# Side-chain swaps in a nanobody against a Fibrobacter DUF4258 protein

The target was a DUF4258 domain-containing protein from an unclassified Fibrobacter.

Target sequence: MNITDHAADQMKKRGFTAEMLGKLVKGRYWLKLSPQRKDRYLITGFVDGKWWTVVTEKDLYTMVTVRRAHASEIEGD

Starting nanobody, numbered sequentially along the chain: QVQLQESGGGLVQAGGSLRLSCAASGTIDSIFLMGWYRQAPGKERELVAGITSFDDTFYADSVKSRFTISRDNAKNTVYLQMNSLKPEDTAVYYCAAFVNLRGVRRYWGQGTQVTVSS

Backbone model:
């Protein structure tokens, strides 16, 4: 996965590791187009007791940031 | 290593339909997401549709309701049913597989040309 400098900083700041990304995509996750930015995708999953959202560019491969999930992102369709 | 083989491209008139197939081989147990991208001349490669390892699907807005992604029972072949095709759908279509094996990696197929004539 391509990790932007900003995404790497947010991973360090928030304690989200490459191992946690692996757990996220192995578990139950949701993938949605961002309702705020049509050039972004949101990958949301439950890792180590918390909900996380990985934000990617529209290529699904470049991580722009990672953060705790918003309540609306946890709702599965 | 994962290998992807696309098929089903061709020339079709506007309003017509095509079905693309992508067969995955190699270390396919590590695939967690498969999808279709497309690239028209002079444009960037863009995501068209994807299917998760849980069979959840998602689509680019430009193709919603016209395209359907699906997977066979063995989960190693994905399909893209393309209906109501428009000239702006003309592109090389690429299959992609996302693999979690010591990091997230994306593998590409060779691409298949879809041409929609007016």
């Amino acid at each position: 996965m391509n990790i932007t400098d900003h995404a790497a900083d947010q991973m360090k700041k928030r304690g989200f590791t490459a191992e946690m990304l692996g757990k996220l995509v192995k578990g139950r996750y949701w993938l949605k187009l961002s309702p705020q930015r049509k050039d972004r995708y949101l990958i949301t999953g439950f890792v180590d007791g918390k909900w996380w959202t990985v934000v990617t560019e529209k290529d699904l491969y470049t991580m722009v940031t990672v953060r705790r999930a918003h309540a609306s992102e946890i709702e599965g369709d | 290593q994962v290998q992807l083989q696309e098929s089903g491209g061709g020339l079709v008139q506007a309003g017509g339909s095509l079905r693309l197939s992508c067969a995955a081989s190699g270390t396919i147990d590590s695939i967690f997401l498969m999808g279709w991208y497309r690239q028209a001349p002079g444009k960037e490669r863009e995501l068209v549709a994807g299917i998760t390892s849980f069979d959840d699907t998602f689509y680019a807005d430009s193709v919603k309701s016209r395209f359907t992604i699906s997977r066979d029972n063995a989960k190693n072949t994905v399909y893209l049913q393309m209906n109501s095709l428009k000239p702006e759908d003309t592109a090389v279509y690429y299959c992609a597989a996302f693999v979690n094996l010591r990091g997230v990696r994306r593998y590409w197929g060779q691409g298949t040309q879809v041409t929609v004539s007016s």

All structures and binding outcomes here were computed predictions, and none came from an assay.

## Round 1: F54G/N100V

F54G/N100V, placed in the starting design, shifted predicted binding unfavorably. In the binder's CDR2, F54 had rested against target G27, R28 and Y29. Glycine made no steady contact, and binder D56 also lost its salt bridge to target R28. In CDR3, N100V traded a hydrogen bond to the target's G22 backbone and contact with V25 for packing against G22 and K26. Either swap could have been responsible, and the starting design remained the incumbent.

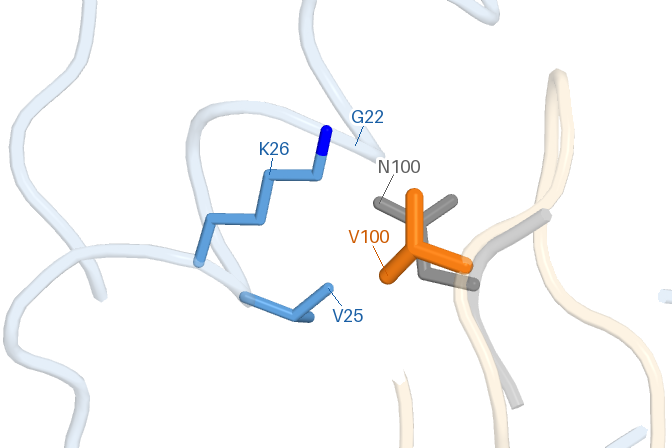
N100V near target G22, V25 and K26, with the old side chain gray, the new one orange and target residues blue. Throughout, dashed lines are the polar contacts of just the one model drawn; the discussion ignores those that don't recur across predictions.

## Round 2: L33I/M34T/F98L/G103E

The L33I/M34T/F98L/G103E variant was predicted to bind less strongly than the incumbent. In CDR1, I33 kept target L31 and added Y29, to which binder S53 now hydrogen-bonded. In CDR3, L98 met target L60 and Y61 as phenylalanine had. Binder positions 34 and 103 had no lasting target contact before or after. The contacts did not explain the decline.

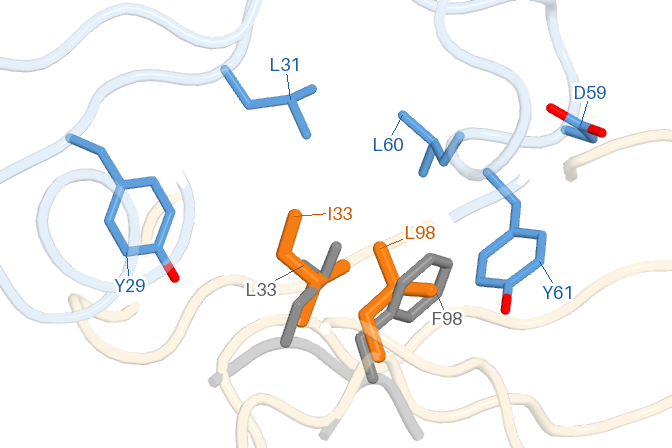
L33I and F98L with target Y29, L31, D59, L60 and Y61.

## Round 3: F54L/F58Y/F98M/N100D

In the F54L/F58Y/F98M/N100D variant, the binder's modelled hold on the target was weaker. Binder L54 reached only target R28, and Y58 in CDR2 kept target L31 and Y41 but lost L60. Binder M98 retained the old partners, while D100 exchanged its hold on target G22 and V25 for a salt bridge to K26. The new charge pair apparently could not offset the other changes.

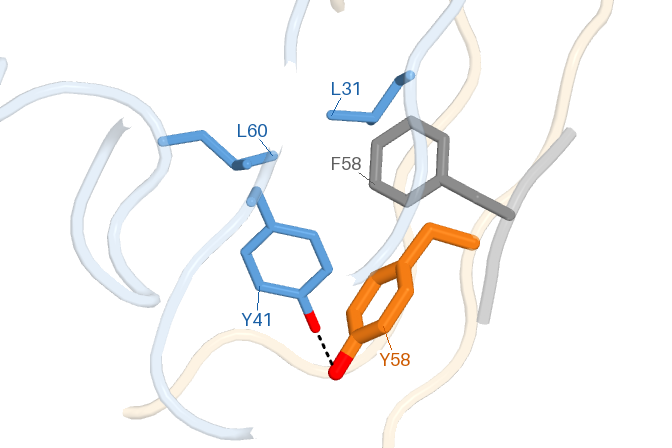
F58Y beside target L31, Y41 and L60.

## Round 4: F54E/F58L

The expected effect of F54E/F58L on affinity was detrimental. Glutamate might have paired with target R28, but binder E54 found no stable partner. Binder L58 kept target L31 and Y41 and exchanged L60 for K32, while binder T52 gained target L31. Losing the F54 ring, a broad surface suited to lying against arginine and tyrosine, was a plausible cost.

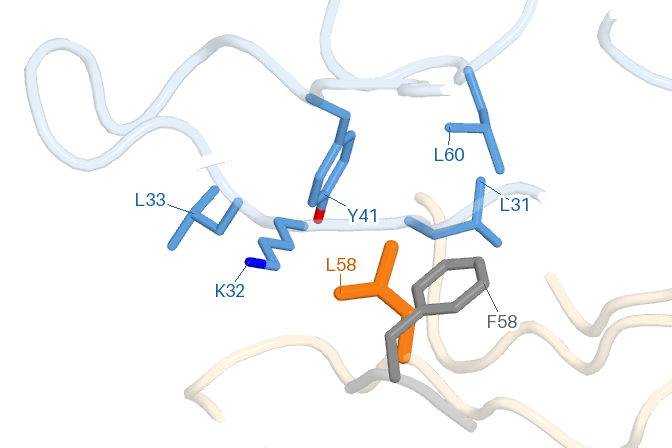
F58L among target L31, K32, L33, Y41 and L60.

## Round 5: L33I/T52S/F98I/V104I

With L33I/T52S/F98I/V104I in the binder, the complex was predicted to be less stable. Every swapped residue kept its target partners, and binder S53 gained hydrogen bonding to target Y29, so the contacts offered no explanation. One possibility was that a branched isoleucine at binder position 98 fitted target L60 and Y61 less closely than a flat ring.

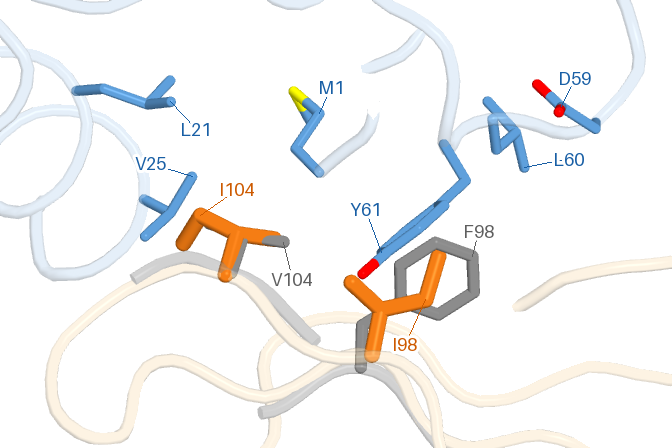
V104I and F98I with target M1, L21, V25, D59, L60 and Y61.

## Round 6: F54E/F98N

F54E/F98N in the binding loops strongly disfavored predicted binding. The binder could not be placed reliably on the target, so its new contacts were unknown. Polar side chains had replaced both the ring against target G27 to Y29 and the ring against target L60 and Y61, probably weakening separate patches at once.

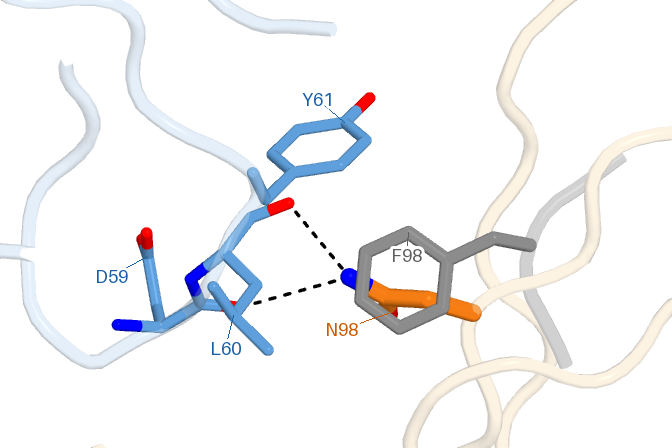
F98N with target D59, L60 and Y61.

## Round 7: L33I/D56I

Adding L33I/D56I to the incumbent shifted computed binding sharply for the worse. Again no trustworthy bound arrangement emerged. Binder L33 had touched target L31, and D56 in CDR2 had formed a salt bridge with target R28, which isoleucine cannot do. Since L33I had kept its contact in rounds 2 and 5, D56I was the likelier cause, though it was not tested alone.

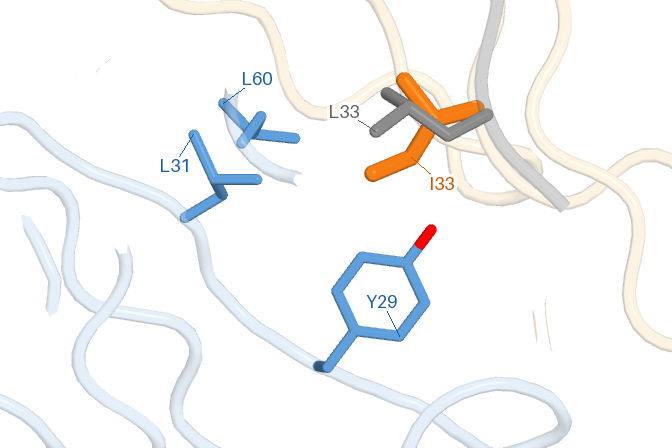
L33I with target Y29, L31 and L60.

## Round 8: S53R/F54G/F98L/V104I

The S53R/F54G/F98L/V104I variant was expected to bind less strongly. Binder S53 had only grazed target Y29, whereas R53 hydrogen-bonded to the target backbone at V25, K26 and G27. Binder I104 also added target V25. However, binder G54 lost the ring's packing, L98 merely brushed target L60, and binder N100 lost its bond to target G22. These losses seemed to outweigh the gains.

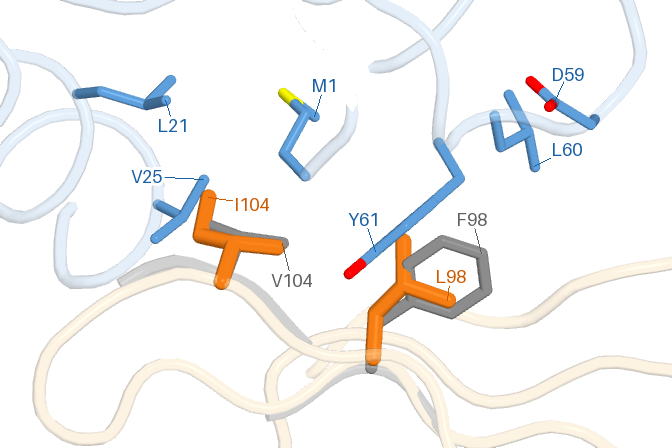
V104I and F98L with target M1, L21, V25, D59, L60 and Y61.

## Round 9: V104I/R105T

In the V104I/R105T variant, the binder's predicted hold was stronger, and this design became the incumbent. In CDR3, I104 preserved valine's backbone hydrogen bonds to target M1 and Y61 and its packing against M1 and L21, while also reaching V25. Binder position 105 only skimmed target Y61 as either residue. The extra carbon at 104 plausibly filled the hydrophobic patch better, although R105T could have contributed, and V104I had not rescued rounds 5 or 8.

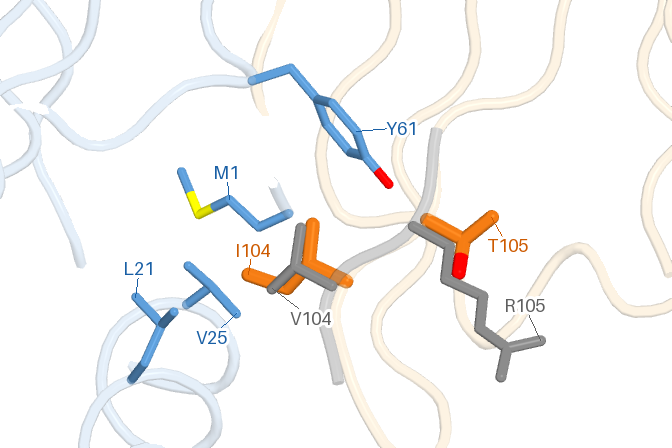
V104I and R105T near target M1, L21, V25 and Y61.

## Round 10: T52N/R106S

The computed effect of T52N/R106S on affinity was severely detrimental. In CDR2, N52 stayed against target Y29 and added a hydrogen bond to its backbone. In CDR3, R106 had lain along target Y61 and bonded to the D59 backbone, but the short serine kept only a faint touch on Y61. Binder F54 also lost target Y29, and binder F58 lost target Y41 and L60, suggesting a disturbance across the interface.

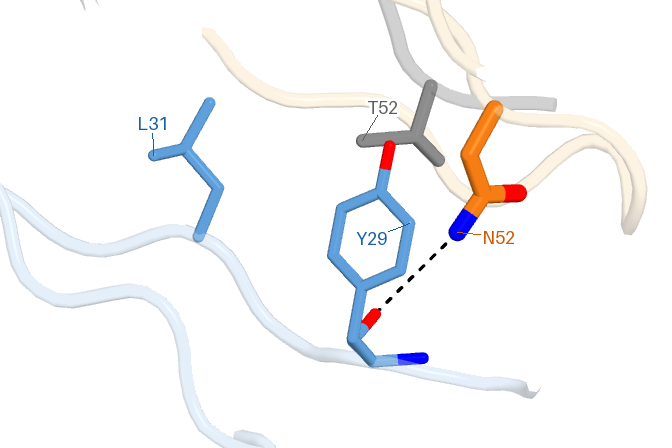
T52N beside target Y29 and L31.

## Round 11: S53I/F54H/Y59V/T105M

Once the binder acquired S53I/F54H/Y59V/T105M, the modelled complex was less stable. Binder H54 kept target G27 and R28 and hydrogen-bonded to the G27 backbone, but lost Y29. Binder positions 53, 59 and 105 had been marginal contacts and gained nothing. A smaller, more polar ring may have been an incomplete substitute for phenylalanine.

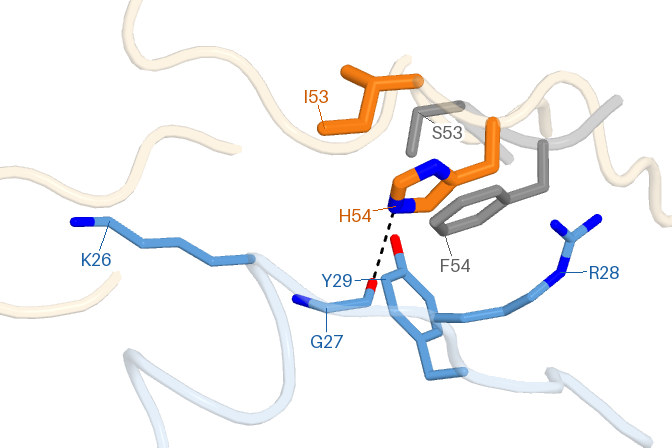
F54H and S53I near target K26, G27, R28 and Y29.

## Round 12: F58V/L101G

F58V/L101G within the binding region greatly favored predicted binding, and both swaps joined the incumbent. Binder V58 kept target L31 and Y41 but released L60, which binder L33 picked up. Binder T52 gained target L31, and binder D56 exchanged its salt bridge with target R28 for a hydrogen bond to the L31 backbone.

The smaller valine may have let CDR2 settle against this target strand, although leucine there had not rescued round 4. Position 101 in CDR3 had no steady target contact either way, but glycine could have eased the loop's conformation, so the credit could not be divided.

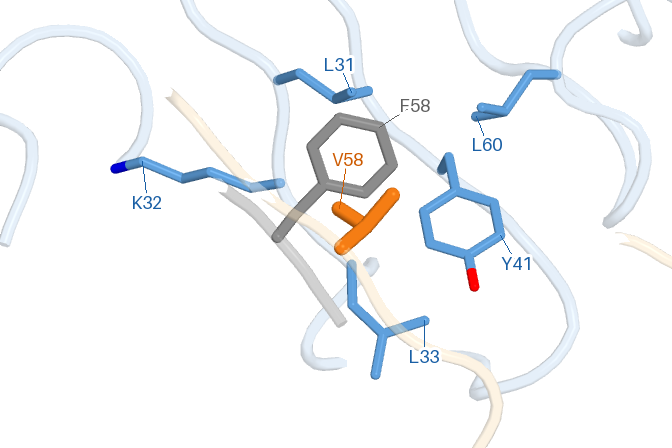
F58V among target L31, K32, L33, Y41 and L60.

## Round 13: F54G/F98L

F54G/F98L, placed in the new incumbent, shifted predicted binding unfavorably. Binder G54 again left target G27 to Y29 without the ring, and binder L98 held target Y61 but not L60. Binder R106 lost its bond to the target D59 backbone, while binder S53 gained one to target Y29. Shrinking both aromatic residues probably sacrificed too much packing.

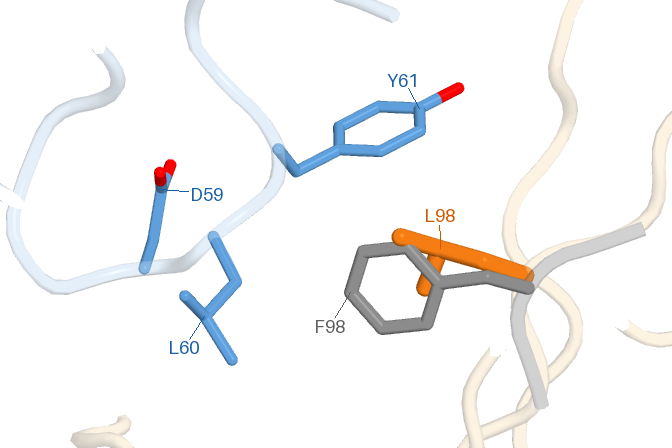
F98L beside target D59, L60 and Y61.

## Round 14: I28V/L33I/T52S/N100V

The I28V/L33I/T52S/N100V variant was predicted to bind more strongly and became the incumbent. Binder V100 gave up target G22, hydrogen bond included, and lay against V25 and K26, whose carbon-rich side chains can suit valine. L33I moved that residue's contact from target L60 to L31. Binder S52 kept threonine's partners, and position 28 in CDR1 still made no steady contact.

Nearby, binder S53 gained a backbone hydrogen bond to target Y29, and binder D56 added packing against target L31. L33I, T52S and N100V had each appeared in losing combinations, a reminder that a group's result need not apply to each member.

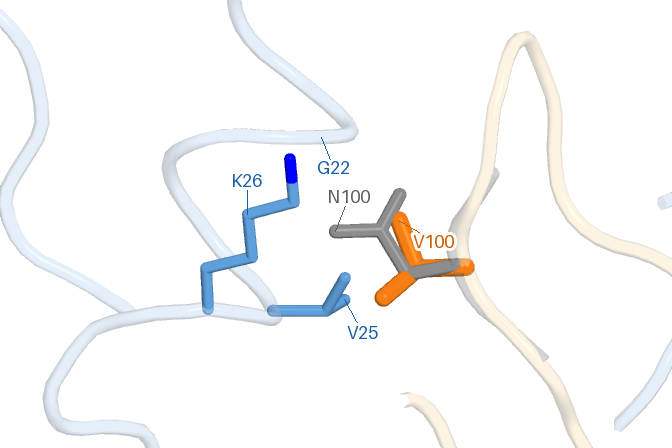
N100V near target G22, V25 and K26.

## Round 15: D56Y/F98I

In the D56Y/F98I variant, the binder's computed hold was much weaker. Binder Y56 hydrogen-bonded to target R28 and spread over Y29, W30 and L31, but forfeited aspartate's bond to the L31 backbone. Binder I98 kept target L60 and Y61. Elsewhere in the binder, F32 and I33 gained packing while L47, S52 and V58 lost some, suggesting that the bulky tyrosine may have altered how the binder sat.

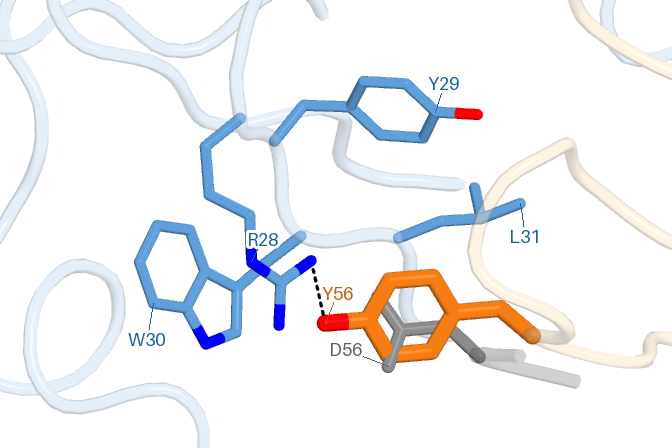
D56Y against target R28, Y29, W30 and L31.

## Round 16: D56Y/I104W

The expected effect of D56Y/I104W on affinity was strongly detrimental. Binder W104 kept isoleucine's contacts, added target L24, I43 and V54, and hydrogen-bonded to the L21 backbone. Binder V100 shifted from target K26 to G22, and binder Y56 again lacked the bond to target L31. Sharing D56Y with round 15 made that swap the natural suspect, though crowding by tryptophan remained possible.

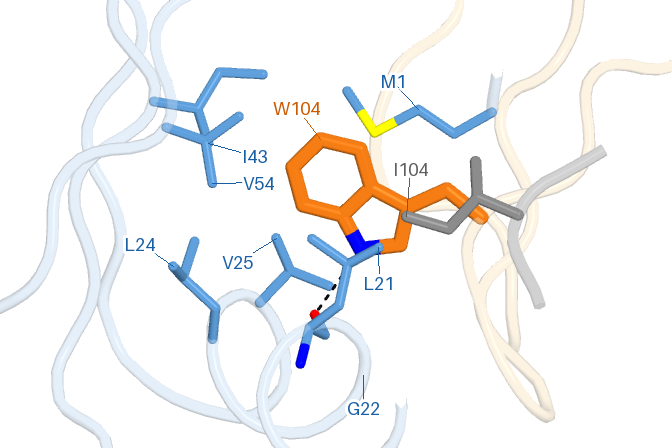
I104W among target M1, L21, G22, L24, V25, I43 and V54.

## The resulting design

The best design was the incumbent from round 14, predicted to bind far better than the start. It carried I28V/L33I/T52S/F58V/N100V/L101G/V104I/R105T, and its interface was modelled with confidence.

Final sequence: QVQLQESGGGLVQAGGSLRLSCAASGTVDSIFIMGWYRQAPGKERELVAGISSFDDTVYADSVKSRFTISRDNAKNTVYLQMNSLKPEDTAVYYCAAFVVGRGITRYWGQGTQVTVSS

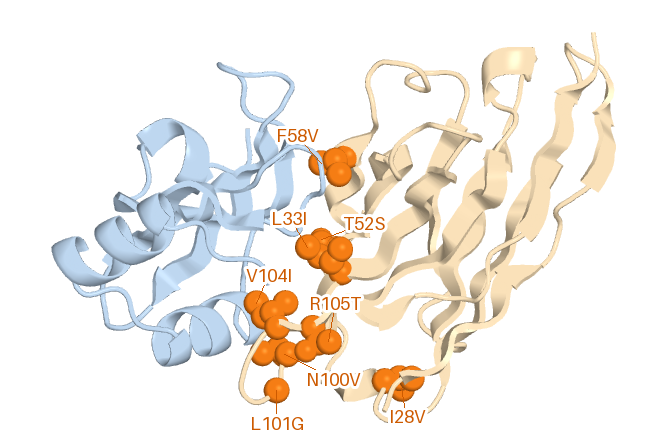
The whole final complex, with the target pale blue, the binder pale orange and side chains that differ from the start as orange spheres.

## What this target wanted from a binder

The predictions favored phenylalanine at binder position 54, against target G27 to Y29, and at 98, against target L60 and Y61. They also favored binder D56 and R106, which bonded to the target backbone at L31 and D59 respectively. Every variant replacing one of these lost, though always alongside other swaps. Binder F32 and framework Y37 and L47 also contributed contacts but were never varied.

The favored combinations placed modest aliphatic side chains on nonpolar surfaces: binder I104 on target M1, L21 and V25, binder V100 on target V25 and K26, and binder I33 and V58 on target L31. Small serines at binder 52 and 53 sat beside target Y29.

The predictions argued against small or polar replacements at binder 54 and 98, isoleucine or tyrosine at 56, and shortening R106. Extra contacts from large residues such as binder R53 or W104 did not compensate when established ones were lost.